Q: What is the target?

A: It is an agglutinin C-terminal domain-containing protein from metagenomes, possibly just one domain of it. The binder is a nanobody.

Q: These are the starting sequences, each numbered sequentially rather than by an antibody scheme.

Target: MGLIELSAMLQPLGLERAYLWDYNYWFISLIDWGKVLKDVCFGMPKYTVDKFDCENFAMLVSARVSERYHINTCGIAIGQSPMGEHGYNLLVTETNLIYFEPQTGEFISVDDGSYKAHTVLFG

Starting nanobody: QVQLVESGGGLVQAGGSLRLSCAVSGRGASNYNIGWFRQAPGKEREFVAGISSSGGSTYVADSAKGRFTISRDNAKNSVYLQMDSLKPEDTALYYCAAARLIAYHPELWSVLADYWGQGTQVTVSS

Computed backbone of the complex, before any changes:
């Protein structure tokens, strides 16, 4: 999908900031996100206070997806979570958006209400 | 390397209760999220309930909300499905599955599951 289509898809989230660095965005199905993230999350580093925190998990997942699969739609999200201000991922499918909490391995509906991004980065 | 054994199935009257158990064994068993699924003859497999490895997050399908409760005892490496107010429509083969990632989307759980149990039969008579 192109930049304009992704921007329209993001609009219902009410983001404060969206950094879309590419013109073309390669999305995959929800099922394929399951397969990709199952692979990418294998052997993840342990959480370490002040050294490897929530933003580091989100960045590592995004980078591994990009490196291994050449997919640029595993974004980084920053915003509200049950743990307060938190970094996580935002995934793109053909029809919807899904949050992914890399610390717990949870796929979370953008309509859940406990997670609400204010900033996203793709690319 | 992880093994799942279901138990507690049987024949019960409508309105009755059953408690299913999923015994999880093997290296790292406590690190797995556990989901319960069911399949009736001629129907597709459906998600019933799921629980995170810590027990802190639970998910229950709409068809089971208010009637089924999922719980976990990591000291015993066991996950339980308490089924109350049972209906004939609940008749199915019930299985547990173990996964490193967790979601409540039915289609996603089948991809995420690393291990499946053999199942335990639940039959609810009218």
């Amino acid at each position: 999908m192109g930049l304009i289509e992704l921007s329209a898809m993001l609009q219902p989230l009410g983001l404060e900031r969206a950094y879309l660095w590419d013109y073309n965005y390669w999305f995959i199905s929800l099922i394929d996100w399951g397969k990709v993230l199952k692979d990418v999350c294998f052997g993840m580093p342990k959480y370490t206070v002040d050294k490897f925190d929530c933003e580091n998990f989100a960045m590592l997942v995004s980078a591994r997806v990009s490196e291994r699969y050449h997919i640029n739609t595993c974004g980084i999200a920053i915003g509200q979570s049950p743990m307060g201000e938190h970094g996580y991922n935002l995934l793109v499918t053909e029809t919807n958006l899904i949050y992914f909490e890399p610390q717990t391995g949870e796929f979370i509906s953008v309509d859940d209400g406990s997670y609400k991004a204010h900033t996203v980065l793709f690319g | 390397q992880v093994q799942l054994v279901e138990s507690g199935g049987g024949l019960v009257q409508a309105g009755g209760s059953l408690r299913l158990s999923c015994a999880v064994s093997g290296r790292g068993a406590s690190n797995y999220n556990i989901g319960w699924f069911r399949q009736a003859p001629g129907k597709e497999r459906e998600f019933v309930a799921g629980i995170s490895s810590s027990g802190g997050s639970t998910y229950v399908a709409d068809s089971a909300k208010g009637r089924f409760t999922i719980s976990r005892d990591n000291a015993k490496n066991s996950v339980y499905l308490q089924m109350d107010s049972l209906k004939p429509e609940d008749t199915a083969l019930y299985y547990c599955a173990a996964a490193r990632l967790i979601a409540y989307h039915p289609e996603l759980w089948s991809v995420l599951a690393d291990y499946w149990g053999q199942g335990t039969q639940v039959t609810v008579s009218s």

Where is the site?

A: It spans a helical stretch of the target, from Leu30 to Cys41, and neighbouring strands carrying Ile98, Phe100 and Gly105 to Ile108. The nanobody meets it mainly through its CDR3 loop. All structures and binding effects here are predictions and may be mistaken.

Q: The first trial combines Leu108Phe and Leu112Trp in CDR3. Leu108 rests on the target's Leu30 and Phe107, and Leu112 on its Gly34 and Phe107. What happens?

A: Predicted binding is greatly reduced, and no reliable pose emerges. The rings may be too bulky for the space between helix and strand, though either replacement could be responsible.

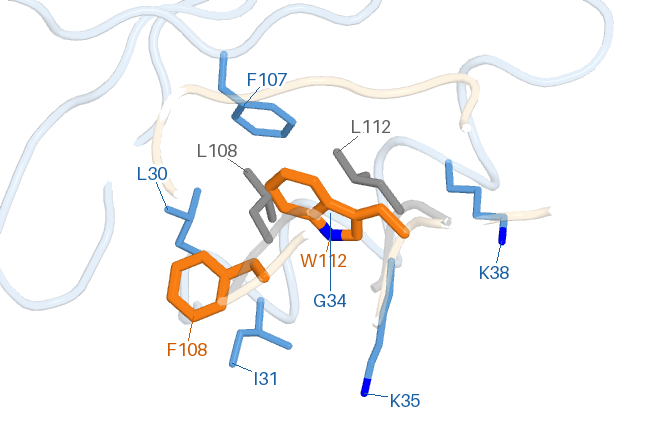
Leu108Phe and Leu112Trp near the target's Leu30, Gly34 and Phe107, with old side chains gray, new ones orange and target residues blue. Dashes in these pictures mark polar contacts in a single prediction; the text follows the consensus of the predictions, so the two can differ.

Q: What about Ile102Arg with Ala113Asp? Ile102 forms backbone hydrogen bonds with the target's Gly105 and Phe107 and leans on Glu106, while Ala113's backbone bonds to the target's Lys38.

A: The pair reduces predicted binding. Arg102 keeps those contacts and adds a salt bridge to Glu106, but Asp113 only grazes Lys38. The binder's Tyr59 also loses its hydrogen bond to Glu106, and its Glu107 leaves the target's Ile31. These losses seem to outweigh the new charge pairing.

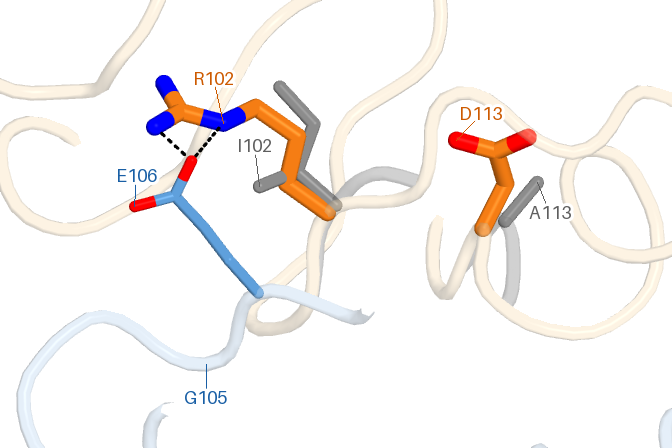
Ile102Arg and Ala113Asp, with the target's Gly105 and Glu106.

Q: Val111 lies against the target's Ile31, Gly34 and Lys35, and its backbone bonds to Lys38. How does Val111Ala fare?

A: Predicted binding is sharply reduced, with no dependable placement on the target. Alanine has the same backbone groups, so the likely cost is valine's lost hydrophobic grip on the helix.

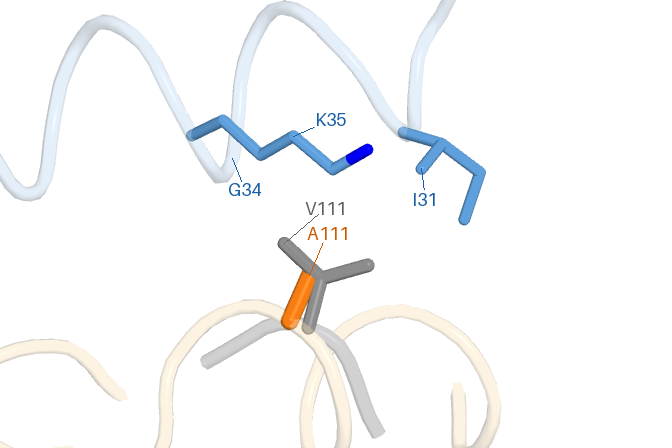
Val111Ala beside the target's Ile31, Gly34 and Lys35.

Q: Asp114 forms a salt bridge with the target's Lys38. What does Asp114Tyr do?

A: It greatly reduces predicted binding and leaves the pose uncertain. Tyrosine is larger and uncharged, which suggests that this end of the loop relies on a carboxylate facing the lysine.

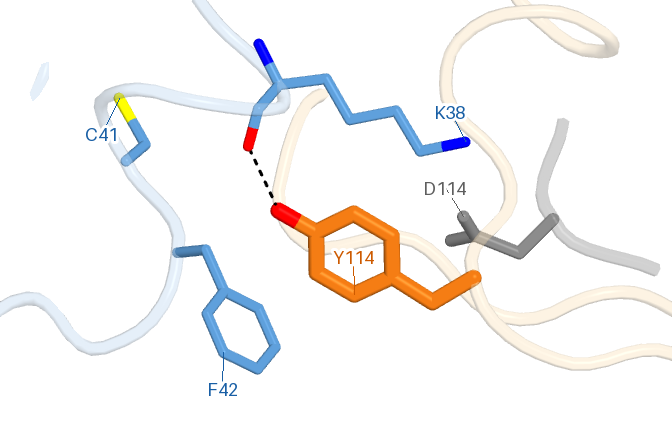
Asp114Tyr with the target's Lys38, Cys41 and Phe42.

Q: Next come Tyr59Met and Leu108Ile. Tyr59, in CDR2, hydrogen-bonds to the target's Glu106, and Leu108 touches its Leu30 and Phe107.

A: Again predicted binding is much reduced, without a trustworthy pose. Methionine lacks tyrosine's hydroxyl, and isoleucine branches closer to the backbone than leucine. Either difference might matter.

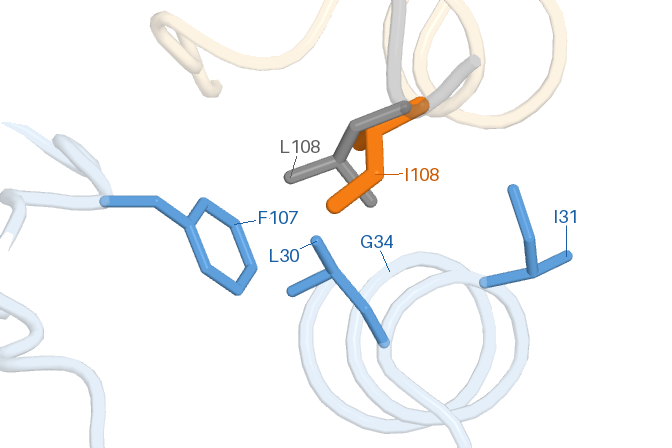
Leu108Ile near the target's Leu30, Ile31, Gly34 and Phe107.

Q: And Leu101Tyr with Ile102Pro? Leu101 nestles among the target's Leu37, Lys38, Cys41, Phe100, Gly105 and Phe107, while Ile102 pairs with the backbone of the target strand.

A: There is a large reduction in predicted binding, and the nanobody finds no convincing position. Proline has no backbone NH to donate to the strand, and tyrosine may overfill the leucine's pocket. Their effects cannot be separated here.

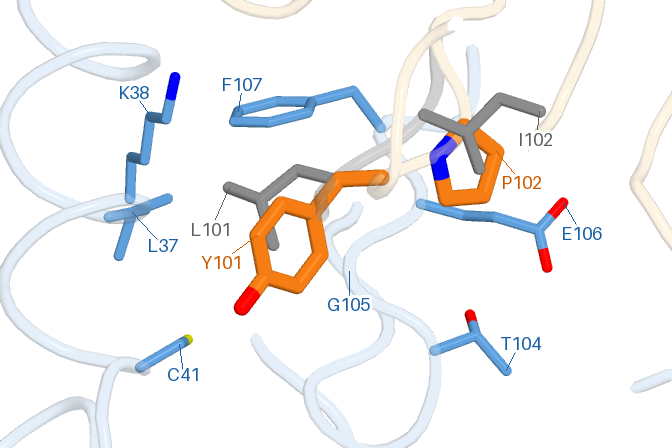
Leu101Tyr and Ile102Pro with the target's Leu37, Lys38, Cys41 and Gly105 to Phe107.

Q: Take Ile102Val with Ala103Ser. Ile102 runs along the target's Gly105, Glu106 and Phe107, and Ala103 touches that same phenylalanine.

A: Predicted binding is improved, and this design becomes the baseline, the best so far, on which further replacements are made. Val102 keeps the backbone bonds and the contact with Glu106, and Ser103 still meets Phe107. Valine suits a strand and serine stays small, but the unchanged contacts do not explain the gain or assign it to either.

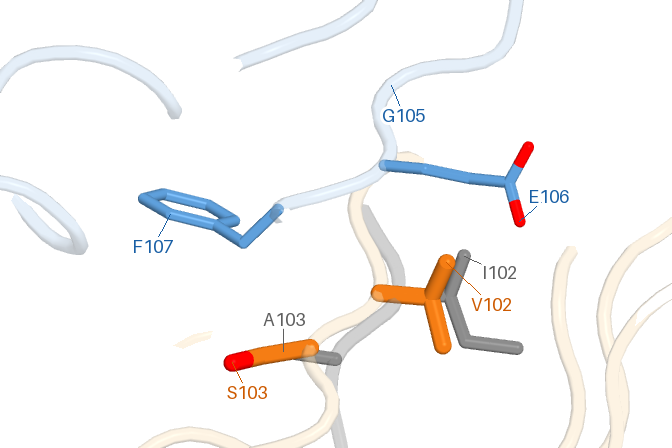
Ile102Val and Ala103Ser along the target's Gly105, Glu106 and Phe107.

Q: In this baseline, the binder's Tyr104 lies over the target's Phe107, Ile108 and Ser109. What comes of Tyr104Met?

A: Predicted binding is reduced. Met104 makes no lasting contact with the target, perhaps because a flexible chain settles on the strand less readily than a flat ring.

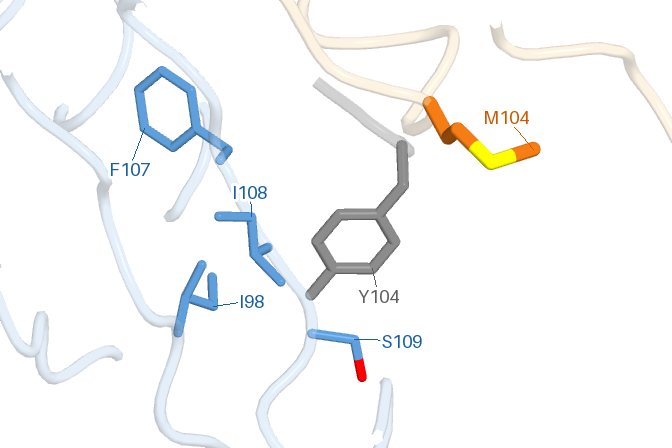
Tyr104Met near the target's Ile98, Phe107, Ile108 and Ser109.

Q: Ser103 sits against the target's Phe107. What about Ser103Lys?

A: With lysine, predicted binding is heavily reduced and no clear pose remains. Although the target's Glu106 is nearby, a long, charged side chain probably fits poorly where alanine and serine both sit comfortably.

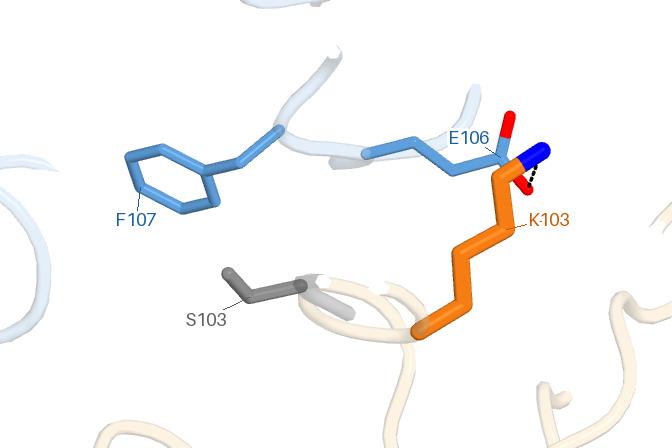
Ser103Lys beside the target's Glu106 and Phe107.

Q: How does Tyr104Phe fare, given the tyrosine's contacts with the target's Phe107, Ile108 and Ser109?

A: It reduces predicted binding. Phe104 touches the same residues, but the binder's Glu107 slips off the target's Leu30, and Val111 off Ile31. Both replacements at 104 lack the hydroxyl, so it may help position the loop, though the contacts do not show how.

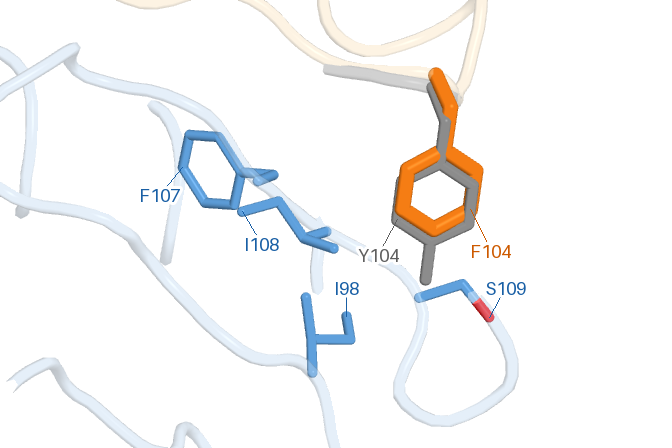
Tyr104Phe with the target's Ile98, Phe107, Ile108 and Ser109.

Q: The binder's His105 touches only the target's Leu30. What follows from His105Phe?

A: Predicted binding is greatly improved, giving a new baseline. Phe105 keeps Leu30 and reaches the target's Ile98, Phe107, Ile108 and Ser109. Tyr104 trades its packing on Phe107 and Ile108 for a backbone hydrogen bond with Phe107, while Leu101 loses touch with that residue. A nonpolar ring probably suits this largely hydrophobic patch better than polar histidine, and the strand pairing grows longer too.

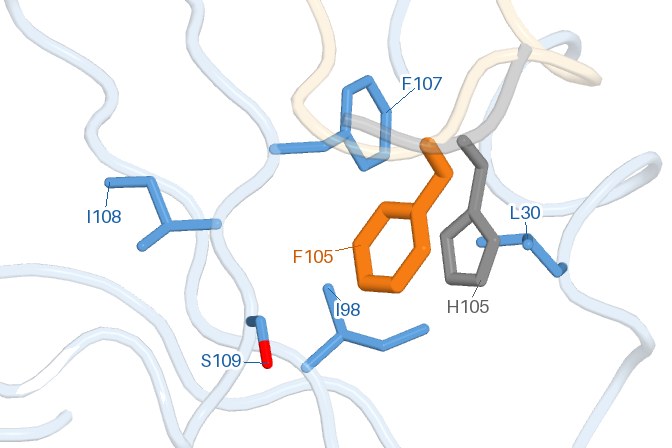
His105Phe among the target's Leu30, Ile98, Phe107, Ile108 and Ser109.

Q: Leu112 rests on the target's Gly34 and Phe107. What does Leu112Tyr do?

A: This replacement alone greatly reduces predicted binding, leaving no credible pose. Glycine lets leucine come close to the helix, and the space is probably too tight for an aromatic ring. That would also fit the earlier result with tryptophan.

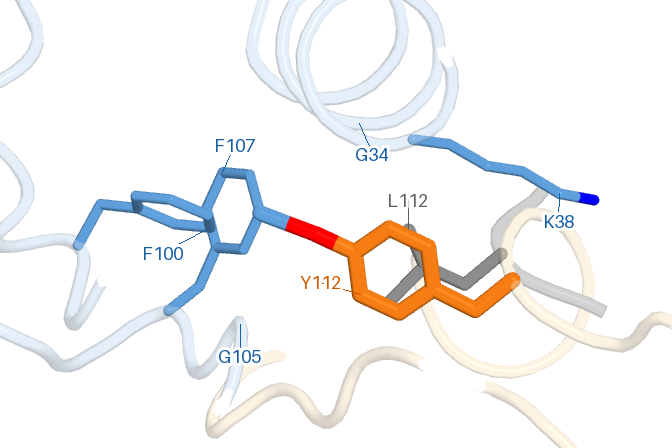
Leu112Tyr near the target's Gly34, Lys38, Phe100 and Phe107.

Q: Now consider Ser54Asn in CDR2 and Ala99Met in CDR3. Neither original residue is in steady contact with the target.

A: Together they improve predicted binding, and both join the baseline. The new residues make no consistent contact either, so the interface offers no explanation. An effect on loop shape is possible, from one or both.

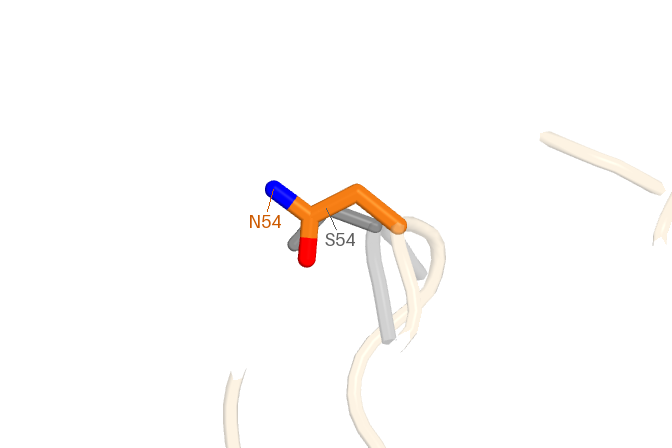
Ser54Asn, with no target residue close enough to be drawn.

Q: What about Leu108Asp with Leu112Phe? Leu108 now touches the target's Leu30, Ile31 and Phe107, and Leu112 still meets Gly34 and Phe107.

A: Predicted binding is strongly reduced, and the pose becomes unreliable. Aspartate would put a charge among hydrophobic side chains, and phenylalanine brings another ring to position 112. Either could be enough.

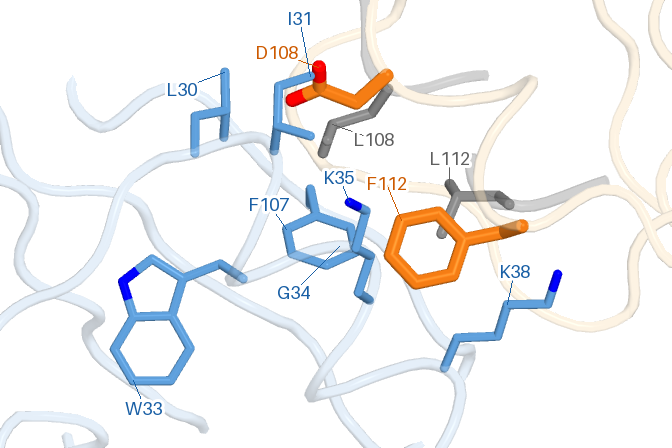
Leu108Asp and Leu112Phe laid onto the earlier design's pose, near the target's Leu30, Ile31, Gly34 and Phe107.

Q: And Phe105Leu with Leu108Val? Phe105 spans the target's Leu30, Ile98 and Phe107 to Ser109, while Leu108 covers its Leu30, Ile31 and Phe107.

A: The reduction in predicted binding is large. Both smaller residues reach only Leu30. Tyr104 returns to packing on Phe107 and Ile108 but loses its backbone bond, Val111 leaves Ile31, and Leu112 leaves Phe107. Being hydrophobic is apparently not enough, as the side chains also need to fill the space.

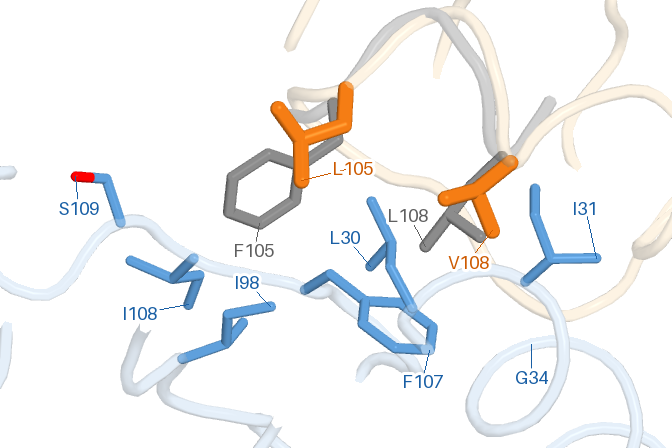
Phe105Leu and Leu108Val with the target's Leu30, Ile31, Ile98 and Phe107.

Q: How about Ser103Leu with Leu108Tyr? Both original residues touch the target's Phe107, and Leu108 also meets its Leu30 and Ile31.

A: Here predicted binding is greatly reduced, with no well-defined pose. Both side chains grow, so crowding around Phe107 is plausible, though neither can be singled out.

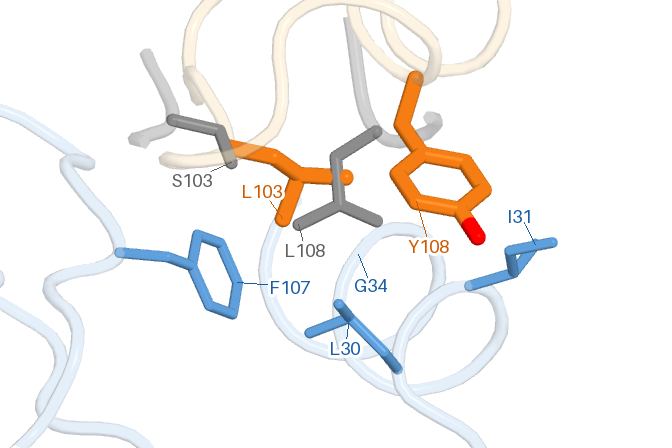
Ser103Leu and Leu108Tyr near the target's Leu30, Ile31, Gly34 and Phe107.

Q: Which design is best overall?

A: The one carrying Ser54Asn, Ala99Met, Ile102Val, Ala103Ser and His105Phe. Its predicted binding is greatly improved over the start, and its interface is modelled with confidence.

Final nanobody: QVQLVESGGGLVQAGGSLRLSCAVSGRGASNYNIGWFRQAPGKEREFVAGISSNGGSTYVADSAKGRFTISRDNAKNSVYLQMDSLKPEDTALYYCAAMRLVSYFPELWSVLADYWGQGTQVTVSS

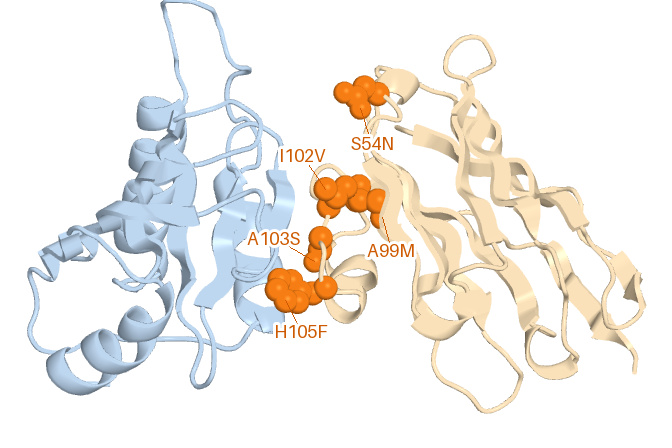
The whole final complex, with the target pale blue, the binder pale orange and side chains that differ from the start as orange spheres.

Q: What does this target want from a binder?

A: The predictions favor a CDR3 that pairs with the target's strand while packing against its helix. Along the strand, that means valine at binder position 102, with its backbone free to bond to the target's Gly105 and Phe107, a small residue at 103, and tyrosine at 104. Phenylalanine at 105, covering the patch around the target's Leu30 and Ile98, gives the clearest single gain.

Toward the helix, they favor closely fitting aliphatic side chains: Val111 and the leucines at 101, 108 and 112. Asp114 and the backbones of Val111 and Ala113 hold the target's Lys38, while Tyr59 bonds to its Glu106. The evidence for keeping Tyr59, Leu101, Leu108 and Ala113 is less direct, since they change only in pairs.

The predictions count against rings at 112, long side chains at 103, shrinking Val111, and giving up Tyr104 or the charge of Asp114. Proline at 102 is suspect too, and an extra salt bridge is no assurance of better predicted binding when existing contacts are lost.